The target was a gamma-glutamylcyclotransferase from Acidimicrobiales: MPPLFVYGTLMPGHLRWAVLEPHAVGWRPAAVEGRTYDSGRGWPAAVFAPGDDLVRGWAVDLDPDVADVVLAHLDEVEGVDAGLFRRVEVALLGGEPVVAYEWASATGDMVAIDAWDGTDEA

The starting binder was a nanobody (VHH): QVQLVESGGGLVQPGGSLRLSCAASGFSFGWYTMNWVRQPPGKGLEWVSGISPDGSRTTYADSVEGRFTIIRDNDKKMVYLQMTSLKTEDTAVYYCARENPHGEPYEVDGLEVEGQGTQVTVSS

The predicted pose of the binder on its target:
């Protein structure tokens, strides 16, 4: 079971971590090649692509007994059916495969950032 | 299909109390921020309060802070708004609303209002 890579409101210390943490058996800082954008709306969006830029976040090991259920809830929240995010398999630095949610729409006026460090609530 | 059913409204005198309830179904309730919004007579919707998915973080509009308390029960899929020290300007239809996770935070345009609401009237 590949870990879930999170880079936004699901990270430890952020708004949605508390819904993810009961299903996690471990987590560690991690990065994937790509670019993180600030939506200007209190959440980030990442586009994964080979290059010099990194999406910084956490690799979260999910309890394998519930991982599929957790991913089904995340597909709903991330708007996968509406084409907002898509669930992808990508590699961490070092080659380990992970599951992540990639922004599947135009980045528009979103501002590129090094990492999501804001509060999810102002 | 997302369903939100509000109840608990009524007529009260200024200084009174009410507790509003919202029964939620048709979505992964515990994975969303939930909110209360209200529509005063002849006005648009205004945001009242929000609560994080696990209930650990609450936020309030300045006009209600200290008087209203938002609570959730994820086992029962319920959101509550405990209102105290009610004022005539609190008169409105109250709606519970699910966040749009990709909308504007703390703005009615970033919230999904699905129910018919519950009327609160504060009058002497």
């Amino acid at each position: 079971m590949p870990p879930l890579f999170v880079y936004g409101t699901l990270m430890p210390g952020h708004l949605r971590w508390a819904v993810l943490e009961p299903h996690a058996v471990g987590w560690r800082p991690a990065a994937v090649e790509g670019r993180t954008y600030d939506s200007g709306r209190g959440w980030p969006a990442a586009v994964f692509a080979p290059g010099d830029d990194l999406v910084r976040g956490w690799a979260v090991d999910l309890d394998p007994d519930v991982a599929d259920v957790v991913l089904a809830h995340l597909d709903e929240v991330e708007g996968v059916d509406a084409g907002l995010f898509r669930r992808v398999e990508v590699a961490l630095l070092g080659g380990e495969p992970v599951v992540a949610y990639e922004w599947a729409s135009a980045t528009g006026d979103m501002v590129a950032i090094d990492a999501w460090d804001g509060t999810d609530e102002a | 299909q997302v369903q939100l059913v509000e109840s608990g409204g009524g007529l009260v005198q200024p200084g009174g109390s009410l507790r509003l309830s919202c029964a939620a179904s048709g979505f992964s309730f515990g994975w969303y921020t939930m909110n209360w919004v209200r529509q005063p007579p002849g006005k648009g919707l205004e945001w009242v309060s929000g609560i994080s998915p696990d209930g650990s973080r609450t936020t309030y509009a300045d006009s209600v802070e200290g008087r209203f308390t938002i609570i959730r029960d994820n086992d029962k899929k319920m959101v509550y708004l405990q209102m105290t020290s009610l004022k005539t300007e609190d008169t409105a239809v109250y709606y519970c609303a699910r966040e749009n996770p990709h909308g504007e935070p703390y703005e009615v345009d970033g919230l999904e209002v699905e129910g018919q609401g519950t009327q609160v009237t504060v009058s002497s």

The site combined a hydrophobic helical surface (target Val19, Val70, Leu74 and Val77), a patch around Trp43, Leu84 and Phe85, and charged residues including Arg16, Arg41, Glu76 and Glu78. The nanobody met the helices with Ser28, Trp31 and Tyr32, and reached the Trp43 patch with His102. Numbering runs sequentially along each chain and follows no antibody scheme. All structures and effects on binding here were computed, not measured.

The first mutant, W31N+T33W, was predicted to weaken binding greatly. Binder Trp31 had rested against target Val19, Val70, His73 and Leu74, while Thr33 only grazed target Leu15. The mutant could not be placed reliably on the target. Trading a broad indole for a small polar amide probably cost hydrophobic contact, although added bulk at position 33 may also have mattered.

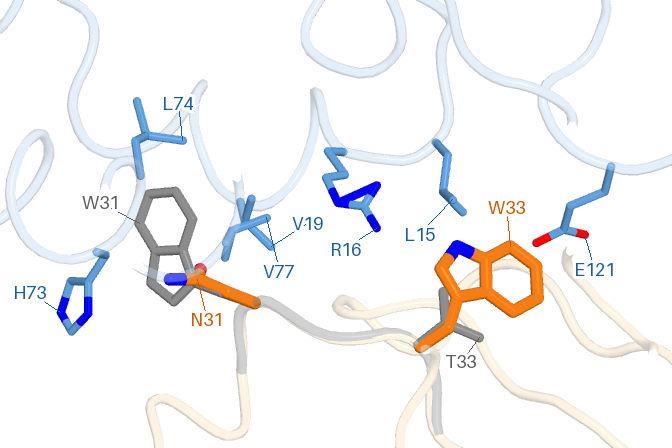
W31N+T33W laid onto the earlier pose, with old side chains gray, new ones orange, and target residues including Leu15, Val19 and Leu74 blue. The close-ups each come from a single predicted structure, whose polar contacts are dashed; the description keeps to bonds found in a majority of the models.

Following E99Y+G103W, the target was expected to be bound less well than by the baseline, still the starting design. Binder Glu99 lost its salt bridge to target Arg16, and the tyrosine found no lasting partner. The new tryptophan lay against target Gly79 and Leu84, but binder Pro101 left target Val77. The added packing apparently did not repay these losses.

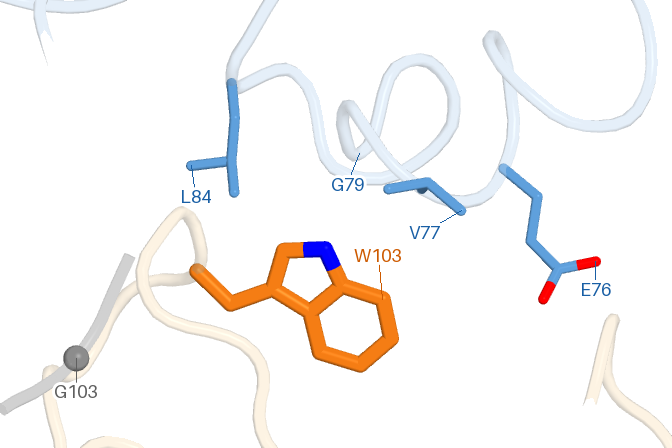
G103W near target Gly79 and Leu84, with the old binder laid onto the new pose.

The model suggested that H102F raised affinity. Binder His102 had contacted target Trp43, Glu78, Leu84 and Phe85, with a hydrogen bond to Glu78. Phenylalanine gave up that bond but kept all four neighbours, added Gly79 and made a backbone hydrogen bond to Trp43. A flat, nonpolar ring plausibly suited this largely hydrophobic patch. The mutant became the baseline.

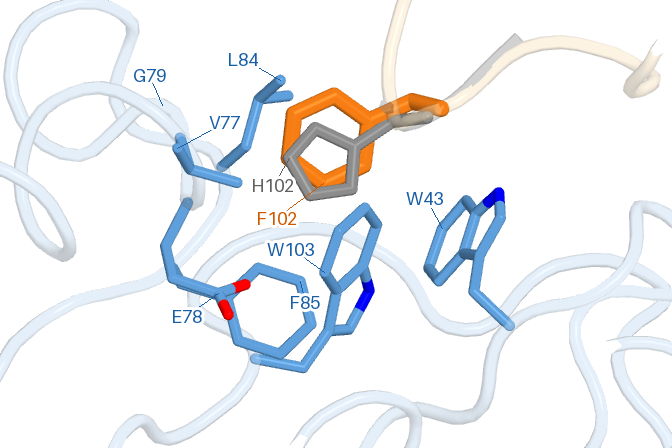
H102F among target Trp43, Glu78, Gly79, Leu84 and Phe85.

W31Y sharply weakened predicted binding. In the baseline, binder Trp31 covered target Val19, Leu20, Val70, His73 and Leu74 and formed a backbone hydrogen bond with Arg16. With tyrosine, no dependable arrangement of the complex emerged. Aromatic character alone seemed insufficient, perhaps because a single ring with a polar tip could not cover the same surface.

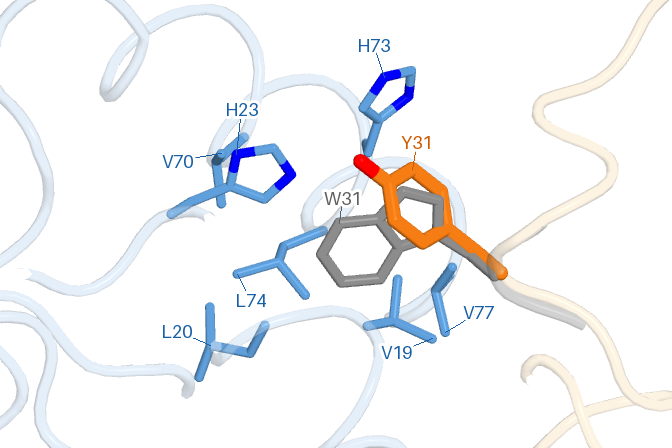
W31Y laid onto the earlier pose, near target Val19, Val70, His73 and Leu74.

After R57L, the modelled binding was weaker than the baseline's. Binder Arg57 had only brushed target Leu15 and the chain's last residues, Asp120 to Ala122. Leucine held no consistent contact, and binder Pro53 lost its packing against target Leu15. A long, positive side chain may have suited the acidic tail even without a close pairing.

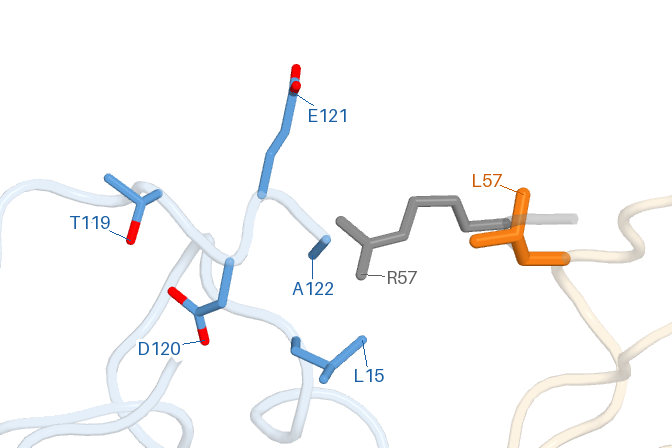
R57L beside target Leu15, Asp120, Glu121 and Ala122.

The model put affinity far lower with Y32H+F102V. Binder His32 retained the hydrogen bond to target Glu76 and the contact with Val77, but lacked tyrosine's packing on Glu76. Binder Val102 kept target Trp43 and Leu84 and reached the target's Trp103, while losing Glu78, Gly79 and Phe85. Other contacts shifted in both directions. Both side chains had shrunk, and either could have been responsible.

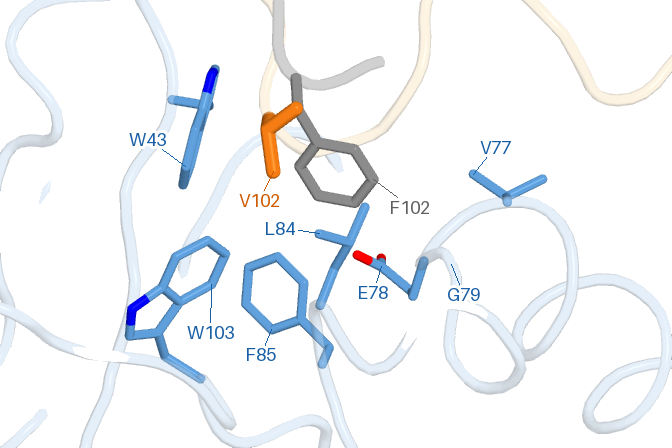
F102V among target Trp43, Glu78, Leu84, Phe85 and Trp103.

R98T was computed to weaken binding severely. Binder Arg98 had made only glancing contact with target Glu76, yet the mutant had no trustworthy pose. The contacts did not explain so large an effect; the arginine might have supported the shape of the binding loop that follows it.

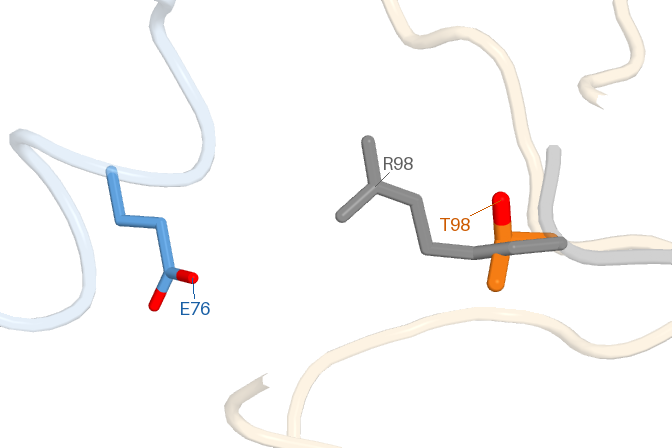
R98T near target Glu76.

Following R57Y, the target was predicted to be held far more weakly than by the baseline. Like leucine, tyrosine replaced arginine's light contacts with nothing steady, and binder Pro53 again parted from target Leu15. This fitted a preference for positive charge near the acidic tail, though the size of the drop remained unexplained.

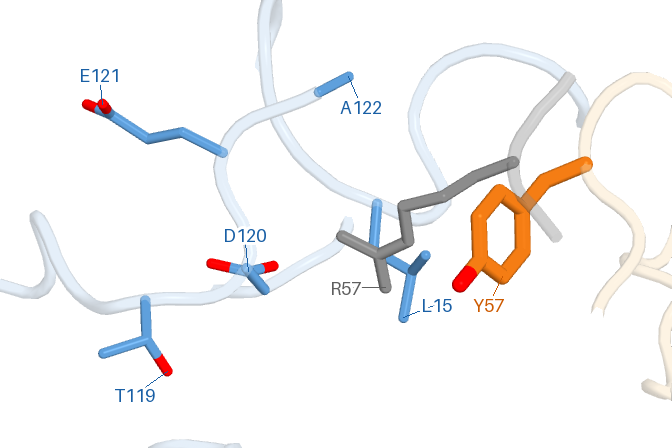
R57Y beside target Leu15 and Thr119 to Ala122.

The model indicated that S28T left affinity much lower. Binder Ser28 had hydrogen-bonded to both target His73 and Glu76. Threonine kept the bonds to Glu76 and still touched His73, but lost the hydrogen bond to it, while binder Arg57 gained one to the backbone of target Asp120. The extra methyl group may have kept the hydroxyl from serving both partners, a reminder that conservative mutations can be costly.

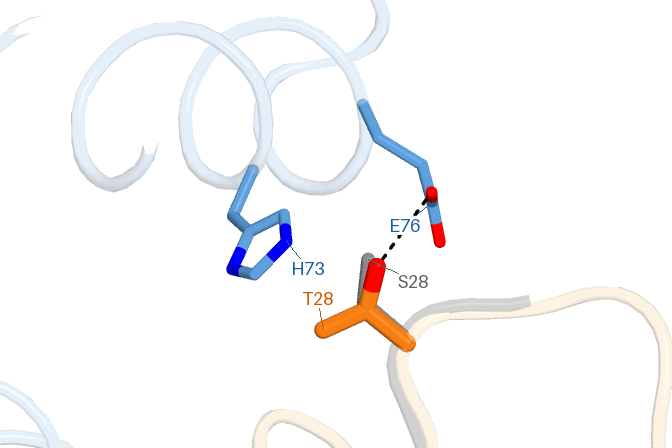
S28T against target His73 and Glu76.

E104Y had essentially no effect on predicted binding. Glutamate and tyrosine both leaned on target Arg41, and the salt bridge seen there in the starting design was already absent from the baseline. The position therefore seemed not to depend on charge. The mutation was not kept.

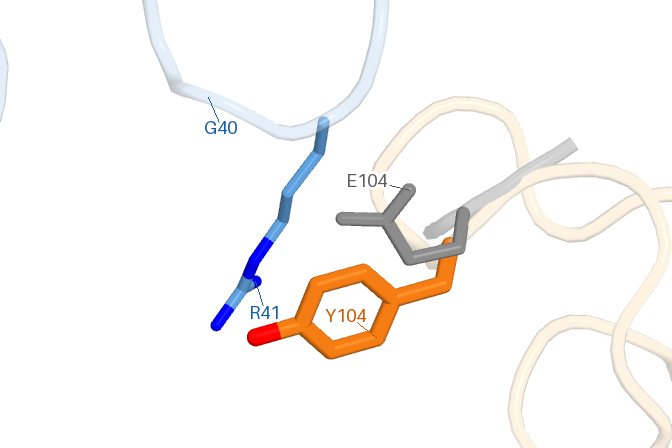
E104Y beside target Gly40 and Arg41.

With W31H, the target was expected to be bound far less well than by the baseline. Tryptophan's broad contact with the target helices gave way to a complex that could not be modelled with confidence. As with tyrosine, a smaller, more polar ring appeared unable to stand in for the indole.

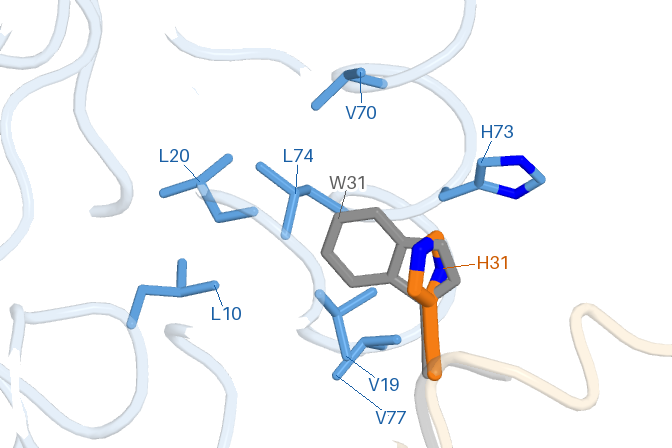
W31H laid onto the earlier pose, near target Val19, Leu20, Val70 and Leu74.

The model suggested that P53F left affinity higher than before. In the baseline, binder Pro53 packed against target Leu15 alone, whereas phenylalanine spanned Leu15, Arg16 and Val19. Binder Asp54 lost its contact with target Ala18, but the larger ring probably buried enough nonpolar surface to compensate. P53F joined H102F in the baseline.

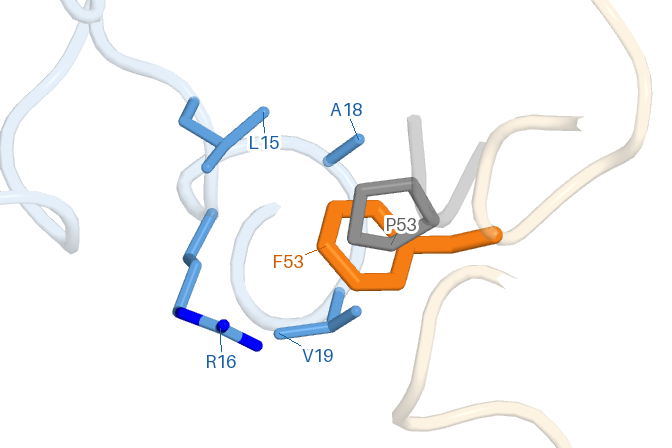
P53F among target Leu15, Arg16, Ala18 and Val19.

T33L+F102H improved predicted binding. Binder Thr33 had lacked a stable contact, while leucine reached target Leu15. The restored His102 kept phenylalanine's packing and backbone bond to target Trp43, and recovered the hydrogen bond to Glu78. Binder Trp31 also gained target His23, and binder Pro101 made a backbone hydrogen bond to target Arg16. Since phenylalanine had earlier outperformed histidine, either Leu33 or the changed surroundings could have tipped the balance; this mutant did not separate them. Both mutations were carried forward.

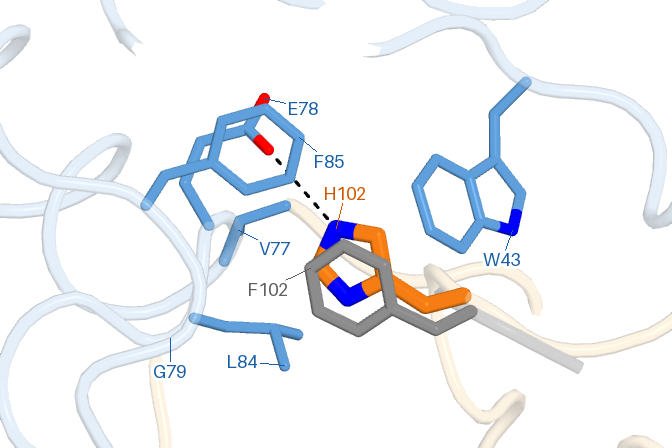
F102H among target Trp43, Glu78, Leu84 and Phe85.

Following S28Y+H102I, computed binding fell far below that of the new baseline. Binder Tyr28 touched target His73 and Glu76 and kept the backbone bond, but lost both of serine's side-chain hydrogen bonds. Binder Ile102 held target Trp43 and Leu84 but lost Glu78 and Phe85, much as valine had. Both changes echoed earlier losses, although their shares could not be told apart.

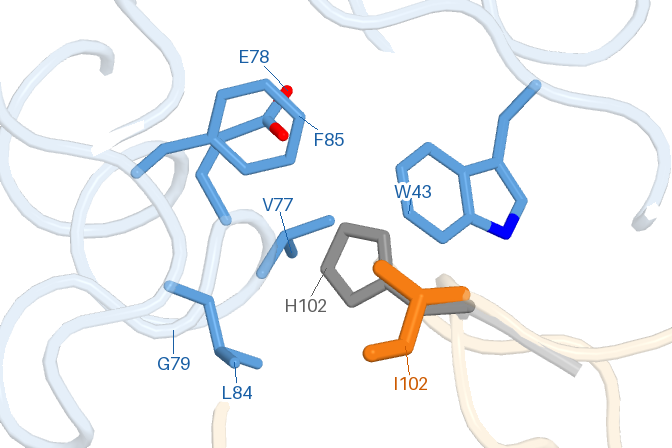
H102I among target Trp43, Glu78, Leu84 and Phe85.

The model gave F53I+R57Y a much lower affinity. Binder Ile53 retained target Arg16 and Val19 but no longer reached Leu15. Binder Tyr57 still touched target Ala122, without the hydrogen bond that Arg57 made to its backbone in this baseline. The bond from binder Pro101 to target Arg16 also disappeared, and new packing elsewhere evidently did not make up for the losses. R57Y had been harmful alone, so the cost of F53I was uncertain.

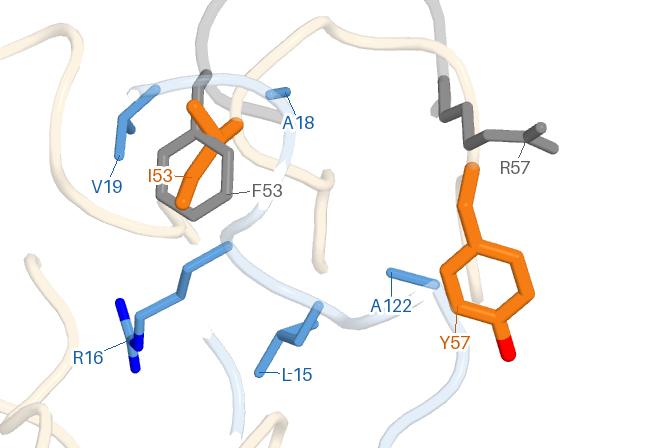
F53I+R57Y with target Leu15, Arg16, Val19 and Ala122.

The best design overall carried T33L+P53F, with position 102 back at its original histidine. Its interface was confidently modelled, and it was predicted to bind far better than the start.

Its sequence was: QVQLVESGGGLVQPGGSLRLSCAASGFSFGWYLMNWVRQPPGKGLEWVSGISFDGSRTTYADSVEGRFTIIRDNDKKMVYLQMTSLKTEDTAVYYCARENPHGEPYEVDGLEVEGQGTQVTVSS

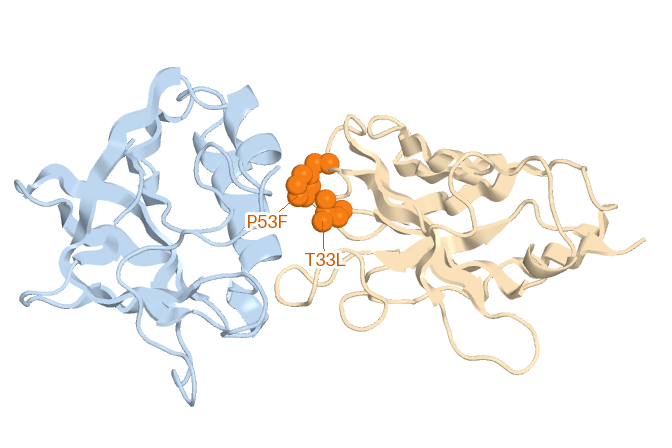
The final complex, with the target pale blue, the binder pale orange, and the changed side chains Leu33 and Phe53 as orange spheres.

The predictions favored a binder with tryptophan at position 31 across the target's hydrophobic helices, flanked by a small serine at 28 bonding to target His73 and Glu76, and by Tyr32 also bonding to Glu76. At 102 they favored a flat ring, histidine or phenylalanine, that reached target Glu78 and Phe85 as well as Trp43 and Leu84. The best design also covered target Leu15 and Val19 with phenylalanine at 53, added leucine at 33 against Leu15, and kept binder Glu99 paired with target Arg16. Arginines at binder positions 57 and 98 were worth retaining despite sparse contacts, whereas 104 tolerated tyrosine. The changes to avoid were smaller side chains at 31, bulkier ones at 28, loss of either arginine and, on the evidence of double mutants only, branched aliphatic residues at 102.